Engineer: The target is a helix-turn-helix type 11 domain-containing protein.

Target sequence: MNIVDYIPVGYQNAVTRKQLCILTGLSDRKVRDLIADARRETPIINQQDSKGYYIPDTGSIIDMCALRRYVKQEEHRLKSIGWSLKAARRAAGDE

Starting antibody Fv: VH: EVKLVESGGDLVKPGGSLKLSCAASGFTFSDYDMSWVRQTPDKRLEWVATISSSGGSTYYPDSVKGRFTISRDNAKNTLYLQMSSLKSEDTAMYYCARNQFVGMKDMRYWGQGTTVTVSS VL: DIELTQSPSSLTVTAGEKVTMSCKSSQSLYNSEFDRNFLTWYQQKPGQPPKLLIYWASARLSGVPDRFTGSGSGRDFTLTISSVQAEDLAVYYCQNTLNYRVTFGAGTKLELK

Here is the predicted structure of the unmutated complex.
Amino acid sequence: MNIVDYIPVGYQNAVTRKQLCILTGLSDRKVRDLIADARRETPIINQQDSKGYYIPDTGSIIDMCALRRYVKQEEHRLKSIGWSLKAARRAAGDE
Amino acid sequence: EVKLVESGGDLVKPGGSLKLSCAASGFTFSDYDMSWVRQTPDKRLEWVATISSSGGSTYYPDSVKGRFTISRDNAKNTLYLQMSSLKSEDTAMYYCARNQFVGMKDMRYWGQGTTVTVSS
Amino acid sequence: DIELTQSPSSLTVTAGEKVTMSCKSSQSLYNSEFDRNFLTWYQQKPGQPPKLLIYWASARLSGVPDRFTGSGSGRDFTLTISSVQAEDLAVYYCQNTLNYRVTFGAGTKLELK
């Protein structure tokens, strides 16, 4: 199943995970797994405001701002993981 | 690409029978609900039947219930409509369609249609 | 059954003009589970099958130009084309998706000069 077919375009059309379960007929666990996998290829945003998931509308200034914020947040998380991993690699490689 | 190709439309006499087929490709056929919709000569659209992705549930309007049977073969990626006791009112272009969501019967993708004419 | 009445039956306009067409339902199409109105708009160009444009009254499908806007709630719905293009020559249909008894409006035919 391609979960992207069920995720609407535009923040104003966002759907909750519960609503996605209804739209797809799938369990909550399966929907979460499919969203995580789909994010490898497609930006799927949840603003953590109880409105749920959407694909950013490229014609919307608001959505494109949200996409840019999402990118910055993910870049920051990646840097943070890299810093923690650097310390662990150093400890492992000092043998 | 999602592709739906209908076949089996023909000229039949009132009271006759006909079986339509729809060959699906470009998607996992067994994941989706499917529908038939017809367009009459006056260009009105009329929903004809819907079948769930597994084939376990079927739905019809009163105008065709008992005369038409929707079915699917998920191994062959094919949707069917068996029509019997055909009436002149059944004359239309018949479209195969893939539904957008489970339990909601809007049609995300449509085939090009096959024509059924019921005439004496 | 839910009846959908579309108006006008046809329109003739010049490219670049704003077009508004109506779909009125005999019953409310509001669904409380989704907090959405379950109305779908289709475009059918000459010689082609219908194409889904808008679902839930106002949600544009991916790839649908932003000049198409769906609006309304309850029983009264509107499709607006902000600046009509030559390729918009079509018949526009509304459809209820609230219950299993699917119904369509009779269509609004858009013609261009």
């Amino acid at each position: 199943m391609n979960i992207v077919d069920y995720i609407p375009v535009g923040y104003q059309n966002a759907v909750t995970r519960k609503q996605l379960c209804i739209l797809t007929g799938l369990s909550d666990r399966k929907v979460r797994d499919l969203i995580a996998d789909a994010r490898r290829e497609t930006p799927i945003i949840n603003q953590q405001d109880s409105k749920g998931y959407y694909i950013p509308d490229t014609g919307s200034i608001i959505d494109m701002c949200a996409l840019r914020r999402y990118v910055k947040q993910e870049e920051h998380r990646l840097k943070s993981i890299g810093w923690s991993l650097k310390a662990a690699r150093r400890a492992a490689g000092d043998e | 690409e999602v592709k739906l190709v209908e076949s089996g439309g023909d000229l039949v006499k009132p009271g006759g029978s006909l079986k339509l087929s729809c060959a699906a490709s470009g998607f996992t056929f067994s994941d989706y609900d499917m529908s038939w919709v017809r367009q009459t000569p006056d260009k009105r659209l009329e929903w004809v039947a819907t079948i769930s992705s597994s084939g376990g549930s079927t739905y019809y309007p009163d105008s065709v219930k008992g005369r038409f049977t929707i079915s699917r073969d998920n191994a062959k990626n094919t949707l069917y409509l068996q029509m019997s006791s055909l009436k002149s009112e059944d004359t239309a272009m018949y479209y195969c369609a893939r539904n957008q969501f489970v339990g909601m019967k809007d049609m995300r993708y449509w085939g090009q249609g096959t024509t059924v004419t019921v005439s004496s | 059954d839910i009846e959908l009445t579309q108006s006008p039956s046809s329109l003739t306009v010049t490219a670049g003009e704003k077009v508004t067409m109506s779909c009125k339902s005999s019953q409310s199409l509001y669904n409380s589970e989704f907090d959405r109105n379950f109305l779908t708009w289709y475009q059918q160009k000459p010689g082609q099958p219908p194409k889904l444009l808008i679902y839930w009254a106002s949600a544009r499908l991916s790839g649908v130009p932003d000049r198409f806007t769906g609006s309304g709630s309850g029983r009264d719905f509107t499709l607006t084309i902000s600046s009509v293009q030559a390729e918009d020559l079509a018949v526009y249909y509304c459809q209820n998706t609230l219950n299993y008894r699917v119904t369509f409006g009779a269509g609004t035919k858009l013609e261009l000069k």

Analyst: All structures and binding outcomes here are computer predictions, not laboratory measurements.

Engineer: I number each chain sequentially, with H: for heavy, L: for light and no prefix for the target. In CDR-H3, H:V102 rests against L23 and T24, sharing a backbone hydrogen bond with L23. What is the expected outcome of H:V102→H?

Analyst: Probably improved binding, so it carries forward. Histidine keeps the backbone bond and lies against T24 and G25, while H:M104 now meets L23. The ring may fit this helix end better than branched valine.

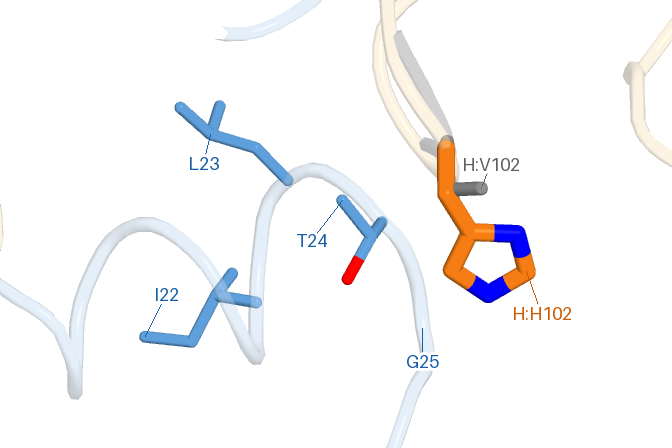
H:V102→H beside I22, L23, T24 and G25, with the old side chain gray, the new one orange and the target blue. Here and below, any dashes link polar atoms that lie close in one sampled model; a bond that most other predictions lack is treated as absent in the text.

Engineer: Framework residue L:Y55 only grazes P8. Any predicted binding penalty from L:Y55→L?

Analyst: Yes, a large one is expected, so tyrosine stays. Leucine loses P8, H:D31 loses its hydrogen bond to M1, and H:Y32 lets go of D5 and Y6. New bonds from H:Q100 to D5 and Y6, and from H:R108 to D5, don't compensate. Tyrosine may help set how the whole antibody sits.

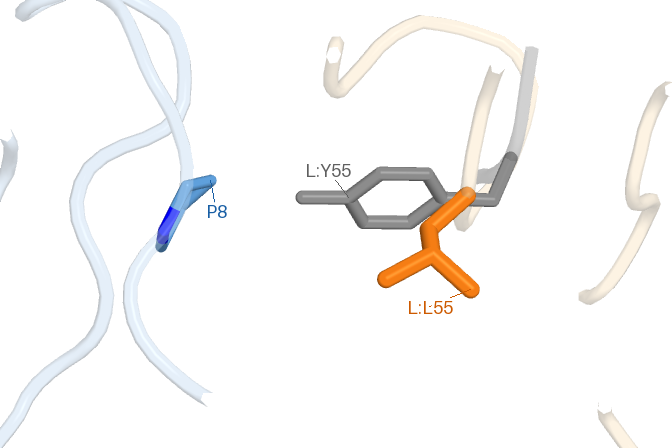
L:Y55→L beside target P8.

Engineer: In CDR-H3, H:Q100 brushes Y6 and H:M104 contacts L23. L:R36 in CDR-L1 hydrogen-bonds to the N13 and A14 backbones, while L:S58 in CDR-L2 has no stable contact. What do H:Q100→M, H:M104→F, L:R36→K and L:S58→R do to modelled affinity?

Analyst: They raise predicted affinity, and all four are kept. H:M100 grazes D5 and Y6, H:F104 covers L23, and L:K36 lies against N13 while retaining the A14 bond. L:R58 meets Q12 and bonds to its backbone, though L:E33 loses I22. The added bond and a ring over leucine could both help, but neither is tested alone.

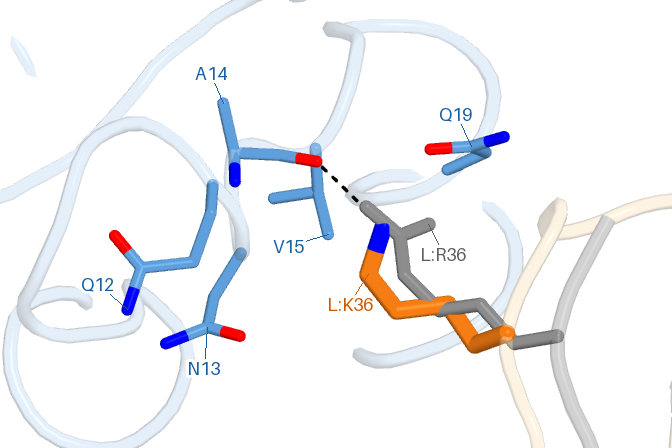
L:R36→K beside target Q12, N13, A14, V15 and Q19.

Engineer: H:H102 spans L23 to G25, and L:F34 in CDR-L1 covers Q19, I22 and L23. L:K36 holds N13 and A14, and L:Y55 grazes P8. Is predicted binding lost with H:H102→Y, L:F34→Y, L:K36→T and L:Y55→W?

Analyst: Yes, predicted binding declines sharply, and the set is dropped. The antibody can't be placed reliably, so new contacts are unknown. Threonine may be too short to reach A14.

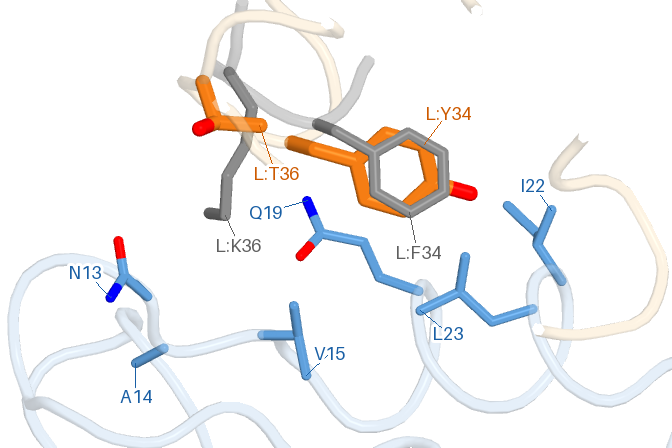
L:F34→Y and L:K36→T laid onto the earlier pose, near target N13, A14, Q19 and L23.

Engineer: H:F101 in CDR-H3 touches Y6 and L23, and L:A59 in CDR-L2 touches N13. L:F34 covers the Q19–L23 helix face, and L:Y55 borders P8. Is a variant with H:F101→L, L:F34→M, L:Y55→K and L:A59→Y worth synthesizing, judging by its predicted binding?

Analyst: No, it probably binds far worse, and no dependable arrangement emerges. Removing two rings around L23 may weaken the hydrophobic packing.

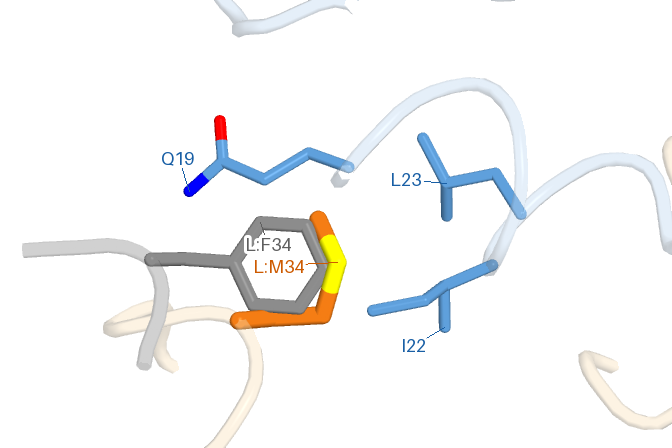
L:F34→M beside target Q19, I22 and L23.

Engineer: H:M100 skims D5 and Y6, and L:R58 bonds to Q12. L:E33 bonds through its backbone to Q19, next to L:F34 on that helix. What do you expect from H:M100→I, L:E33→L, L:F34→Q and L:R58→L?

Analyst: Probably greatly diminished binding, with no trustworthy complex to inspect. Polar glutamine may suit I22 and L23 poorly, and leucine's side chain cannot hydrogen-bond to Q12.

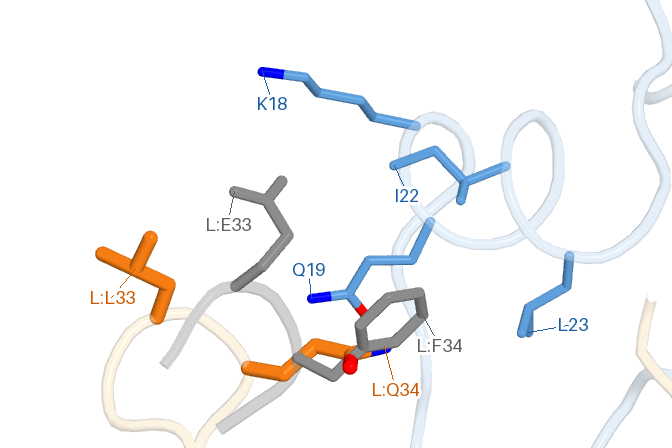
L:F34→Q and L:E33→L laid onto the earlier pose, near target K18, Q19, I22 and L23.

Engineer: H:Y32 in CDR-H1 leans on Y6, which H:M100 brushes. H:H102 bonds to L23, and L:R58 to Q12. Any penalty from H:Y32→H, H:M100→H, H:H102→K and L:R58→S?

Analyst: Yes, a severe one is predicted. The placement is too uncertain for contacts to explain it.

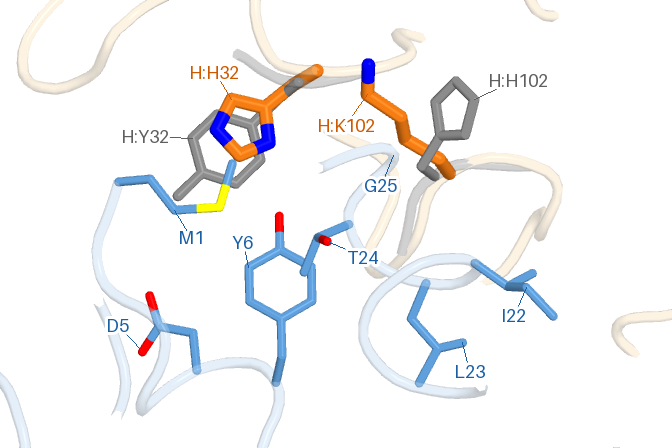
H:H102→K and H:Y32→H with target D5, Y6, L23, T24 and G25.

Engineer: H:D31 in CDR-H1 touches M1, and H:R98 in CDR-H3 forms a salt bridge with D5. H:Y32 still meets Y6, and L:R58 meets Q12. What do H:D31→S, H:Y32→F, H:R98→L and L:R58→K do to computed affinity?

Analyst: They lower it in the prediction, so none is kept. The salt bridge disappears, H:S31 and H:F32 only skim M1 and Y6 respectively, and L:K58 brushes Q12 and N13 without the bond. Several small losses probably add up.

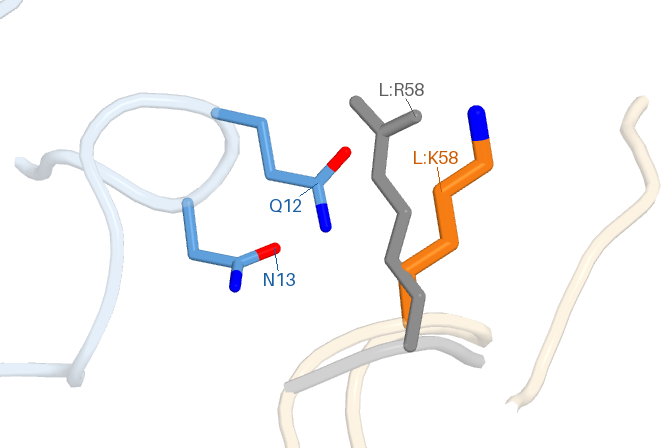
L:R58→K beside target Q12 and N13.

Engineer: L:R60 in CDR-L2 pairs with D57, as H:R98 does with D5. H:Y32 rests on Y6, and H:F104 on L23. Is predicted binding lost with H:Y32→W, H:R98→D, H:F104→I and L:R60→D?

Analyst: Yes, modelled binding falls steeply. Tryptophan keeps Y6, but isoleucine scarcely reaches L23, both salt bridges go, and L:R58 loses its Q12 bond. Although H:R108 picks up D5, placing aspartates near target aspartates is likely unfavorable.

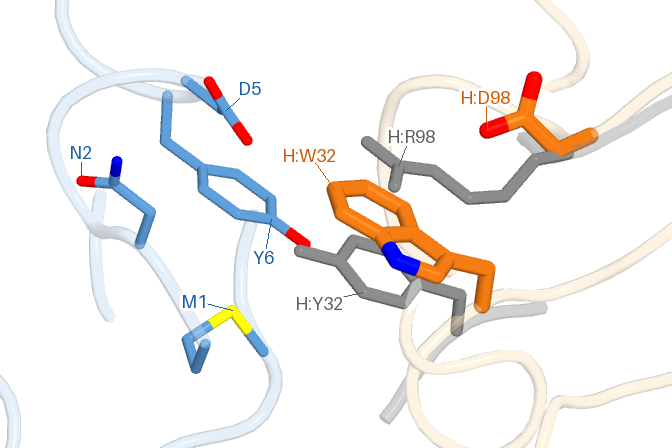
H:Y32→W and H:R98→D beside target M1, N2, D5 and Y6.

Engineer: L:N37 in CDR-L1 makes no lasting target contact. Going by predicted binding, is L:N37→H worth making?

Analyst: Probably not; predicted binding looks unchanged, and the round-three design remains the best design so far. Histidine doesn't engage the target either. L:E33 regains I22 while L:R58 leaves Q12, perhaps an even trade.

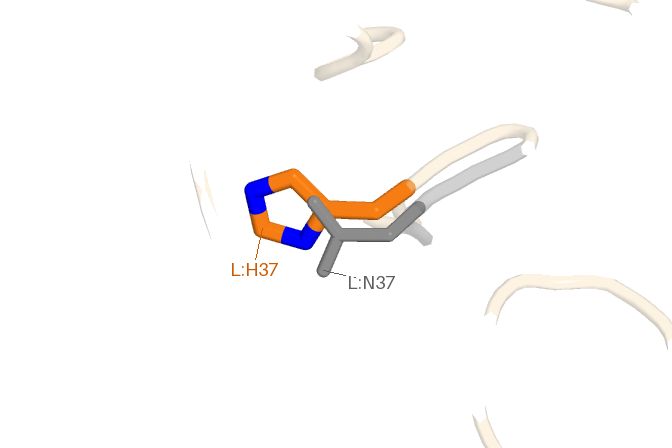
L:N37→H, with no target residue close enough to draw.

Engineer: H:D31 touches M1, H:Y32 touches Y6, H:F104 covers L23, and L:K36 holds N13 and A14. What is the expected outcome of H:D31→E, H:Y32→L, H:F104→V and L:K36→R?

Analyst: Probably much weaker binding, and no reliable placement. Arginine bonded to this target loop in the starting design, so I suspect the lost rings more, though the mutations aren't separated.

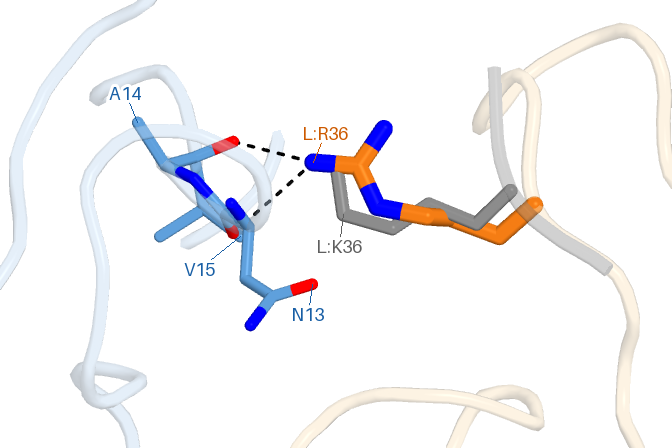
L:K36→R beside target N13, A14 and V15.

Engineer: H:N99 and H:M107 in CDR-H3, L:N37, and L:Y100 in CDR-L3 all lack stable target contacts. Any penalty from H:N99→H, H:M107→F, L:N37→H and L:Y100→K?

Analyst: None; it's a predicted bonus, and all four carry forward. None engages the target directly. H:F104 gains I22, while H:D31 loosens from M1, H:R98 loses its salt bridge and L:R58 its Q12 bond. These contacts don't readily explain the gain, which may come from altered loop support.

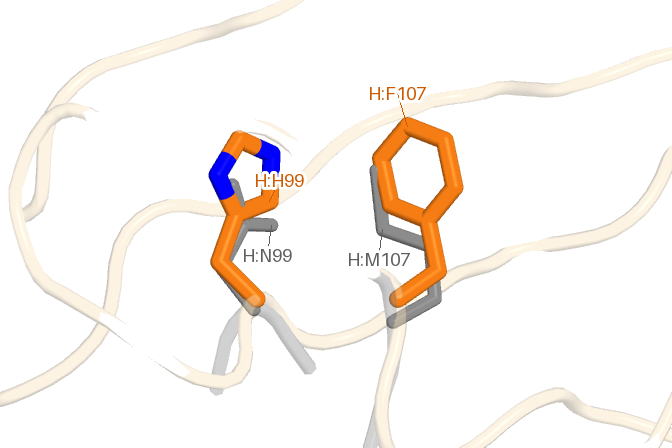
H:N99→H and H:M107→F, with no target residue close enough to draw.

Engineer: L:K36 still lies against N13 and bonds to the A14 backbone. What does L:K36→W alone do to modelled affinity?

Analyst: It lowers predicted affinity greatly, so lysine stays. Tryptophan merely brushes N13, A14 and V15, and H:F104 loses I22. This site seems to need a slender, flexible hydrogen-bond donor that can reach the backbone.

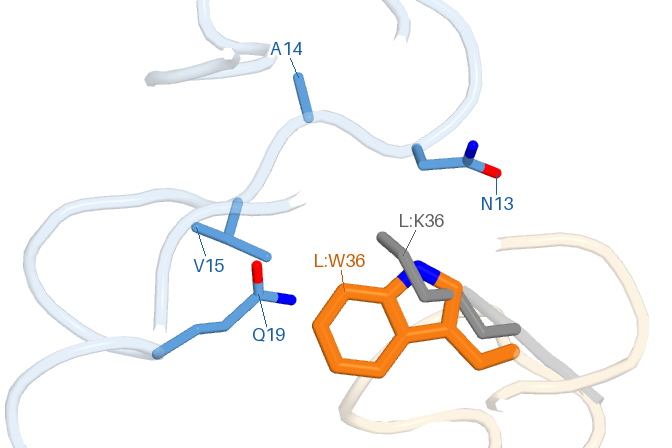
L:K36→W beside target N13, A14, V15 and Q19.

Engineer: H:D31 now just grazes M1, as L:Y55 does P8. L:F34 covers Q19, I22 and L23, and L:K36 bonds to A14. Is predicted binding lost with H:D31→F, L:F34→L, L:K36→S and L:Y55→R?

Analyst: Yes, computed binding drops a long way, leaving no credible pose. Serine probably cannot reach A14, and replacing L:Y55 was already costly alone.

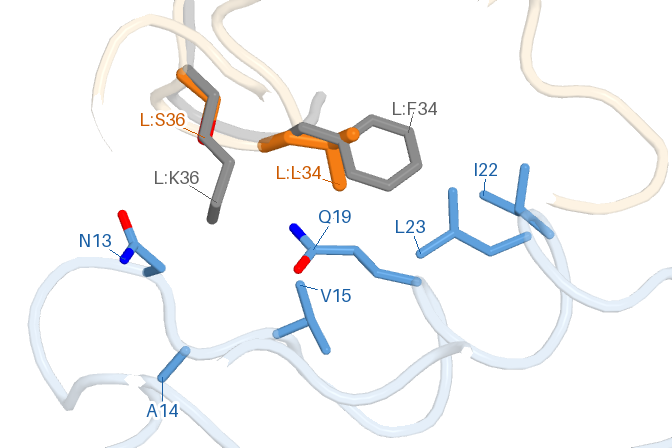
L:F34→L and L:K36→S laid onto the earlier pose, near target N13, A14, Q19 and L23.

Engineer: H:Y32 now only skims Y6, while H:F101 presses on Y6 and L23. L:K36 holds A14, and L:Y55 borders P8. Are H:Y32→D, H:F101→Y, L:K36→T and L:Y55→R worth synthesizing together?

Analyst: No, that variant is expected to bind far worse. Its contacts can't be established, but it again shortens L:K36 and removes the L:Y55 ring, either of which could hurt.

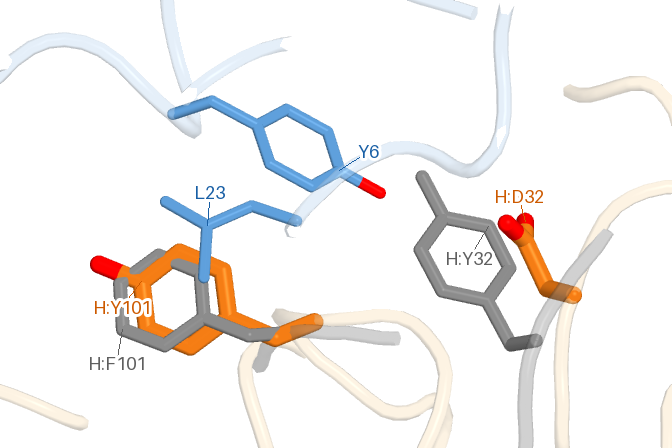
H:F101→Y and H:Y32→D beside target Y6 and L23.

Engineer: H:Y32 and L:Y55 lightly touch Y6 and P8 respectively. L:F34 covers Q19, I22 and L23, and L:A59 meets N13. What do you expect from H:Y32→V, L:F34→Y, L:Y55→F and L:A59→V?

Analyst: Probably greatly diminished binding. H:V32 and L:F55 disengage, and both L:Y34 and H:F104 lose I22. L:V59 adds P8 and the H:M100 backbone bonds to Y6, but uncovering I22 may outweigh those gains.

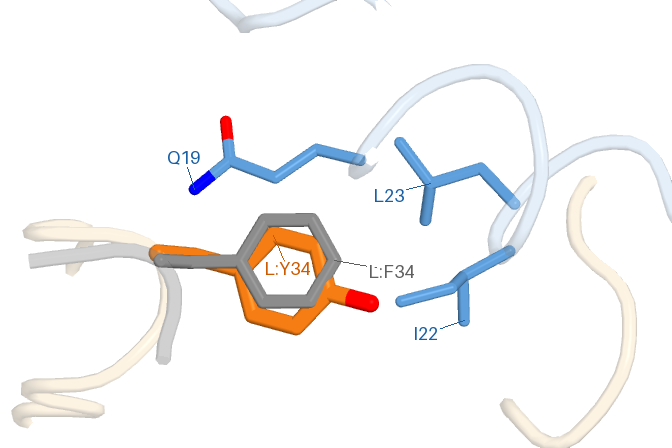
L:F34→Y beside target Q19, I22 and L23.

Engineer: Which design is best overall?

Analyst: The round-twelve design, predicted to bind far better than the start. It carries H:N99→H, H:Q100→M, H:V102→H, H:M104→F, H:M107→F, L:R36→K, L:N37→H, L:S58→R and L:Y100→K.

Its sequence: VH: EVKLVESGGDLVKPGGSLKLSCAASGFTFSDYDMSWVRQTPDKRLEWVATISSSGGSTYYPDSVKGRFTISRDNAKNTLYLQMSSLKSEDTAMYYCARHMFHGFKDFRYWGQGTTVTVSS VL: DIELTQSPSSLTVTAGEKVTMSCKSSQSLYNSEFDKHFLTWYQQKPGQPPKLLIYWARARLSGVPDRFTGSGSGRDFTLTISSVQAEDLAVYYCQNTLNKRVTFGAGTKLELK

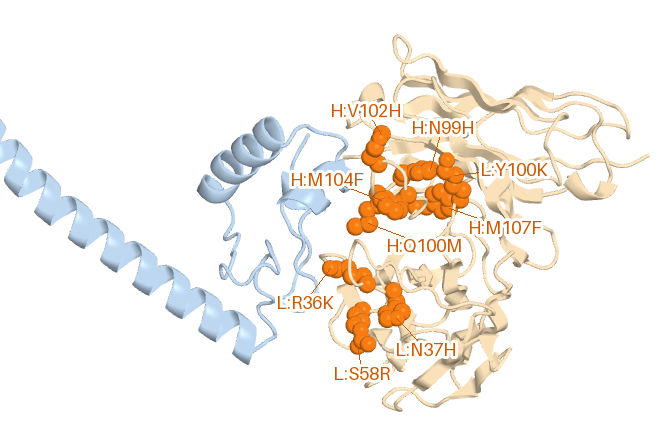
The final complex, with the target pale blue, the binder pale orange and mutated side chains as orange spheres.

Engineer: What does this target want from a binder?

Analyst: The predictions favor aromatic rings around L23. In the confidently modelled final interface, H:F101, H:F104, L:F34 and L:W56 all meet it, and between them also cover Y6, P8, V15, Q19 and I22. Histidine beats valine at H:102, bonding backbone to backbone with L23 and covering T24 and G25.

Around that patch, they favor a long donor such as L:K36 for the A14 backbone, the L:E33 backbone bond to Q19, small L:A59 against N13, and positive L:R60 opposite D57. The salt bridge to D5 appears dispensable, and loop positions that don't touch the target are worth exploring.

They argue against a bulky ring at L:36 and against replacing L:Y55, despite its light contact. Changing the phenylalanines around L23 or putting acids opposite D5 and D57 also looks unfavorable, though that evidence comes only from combined mutations.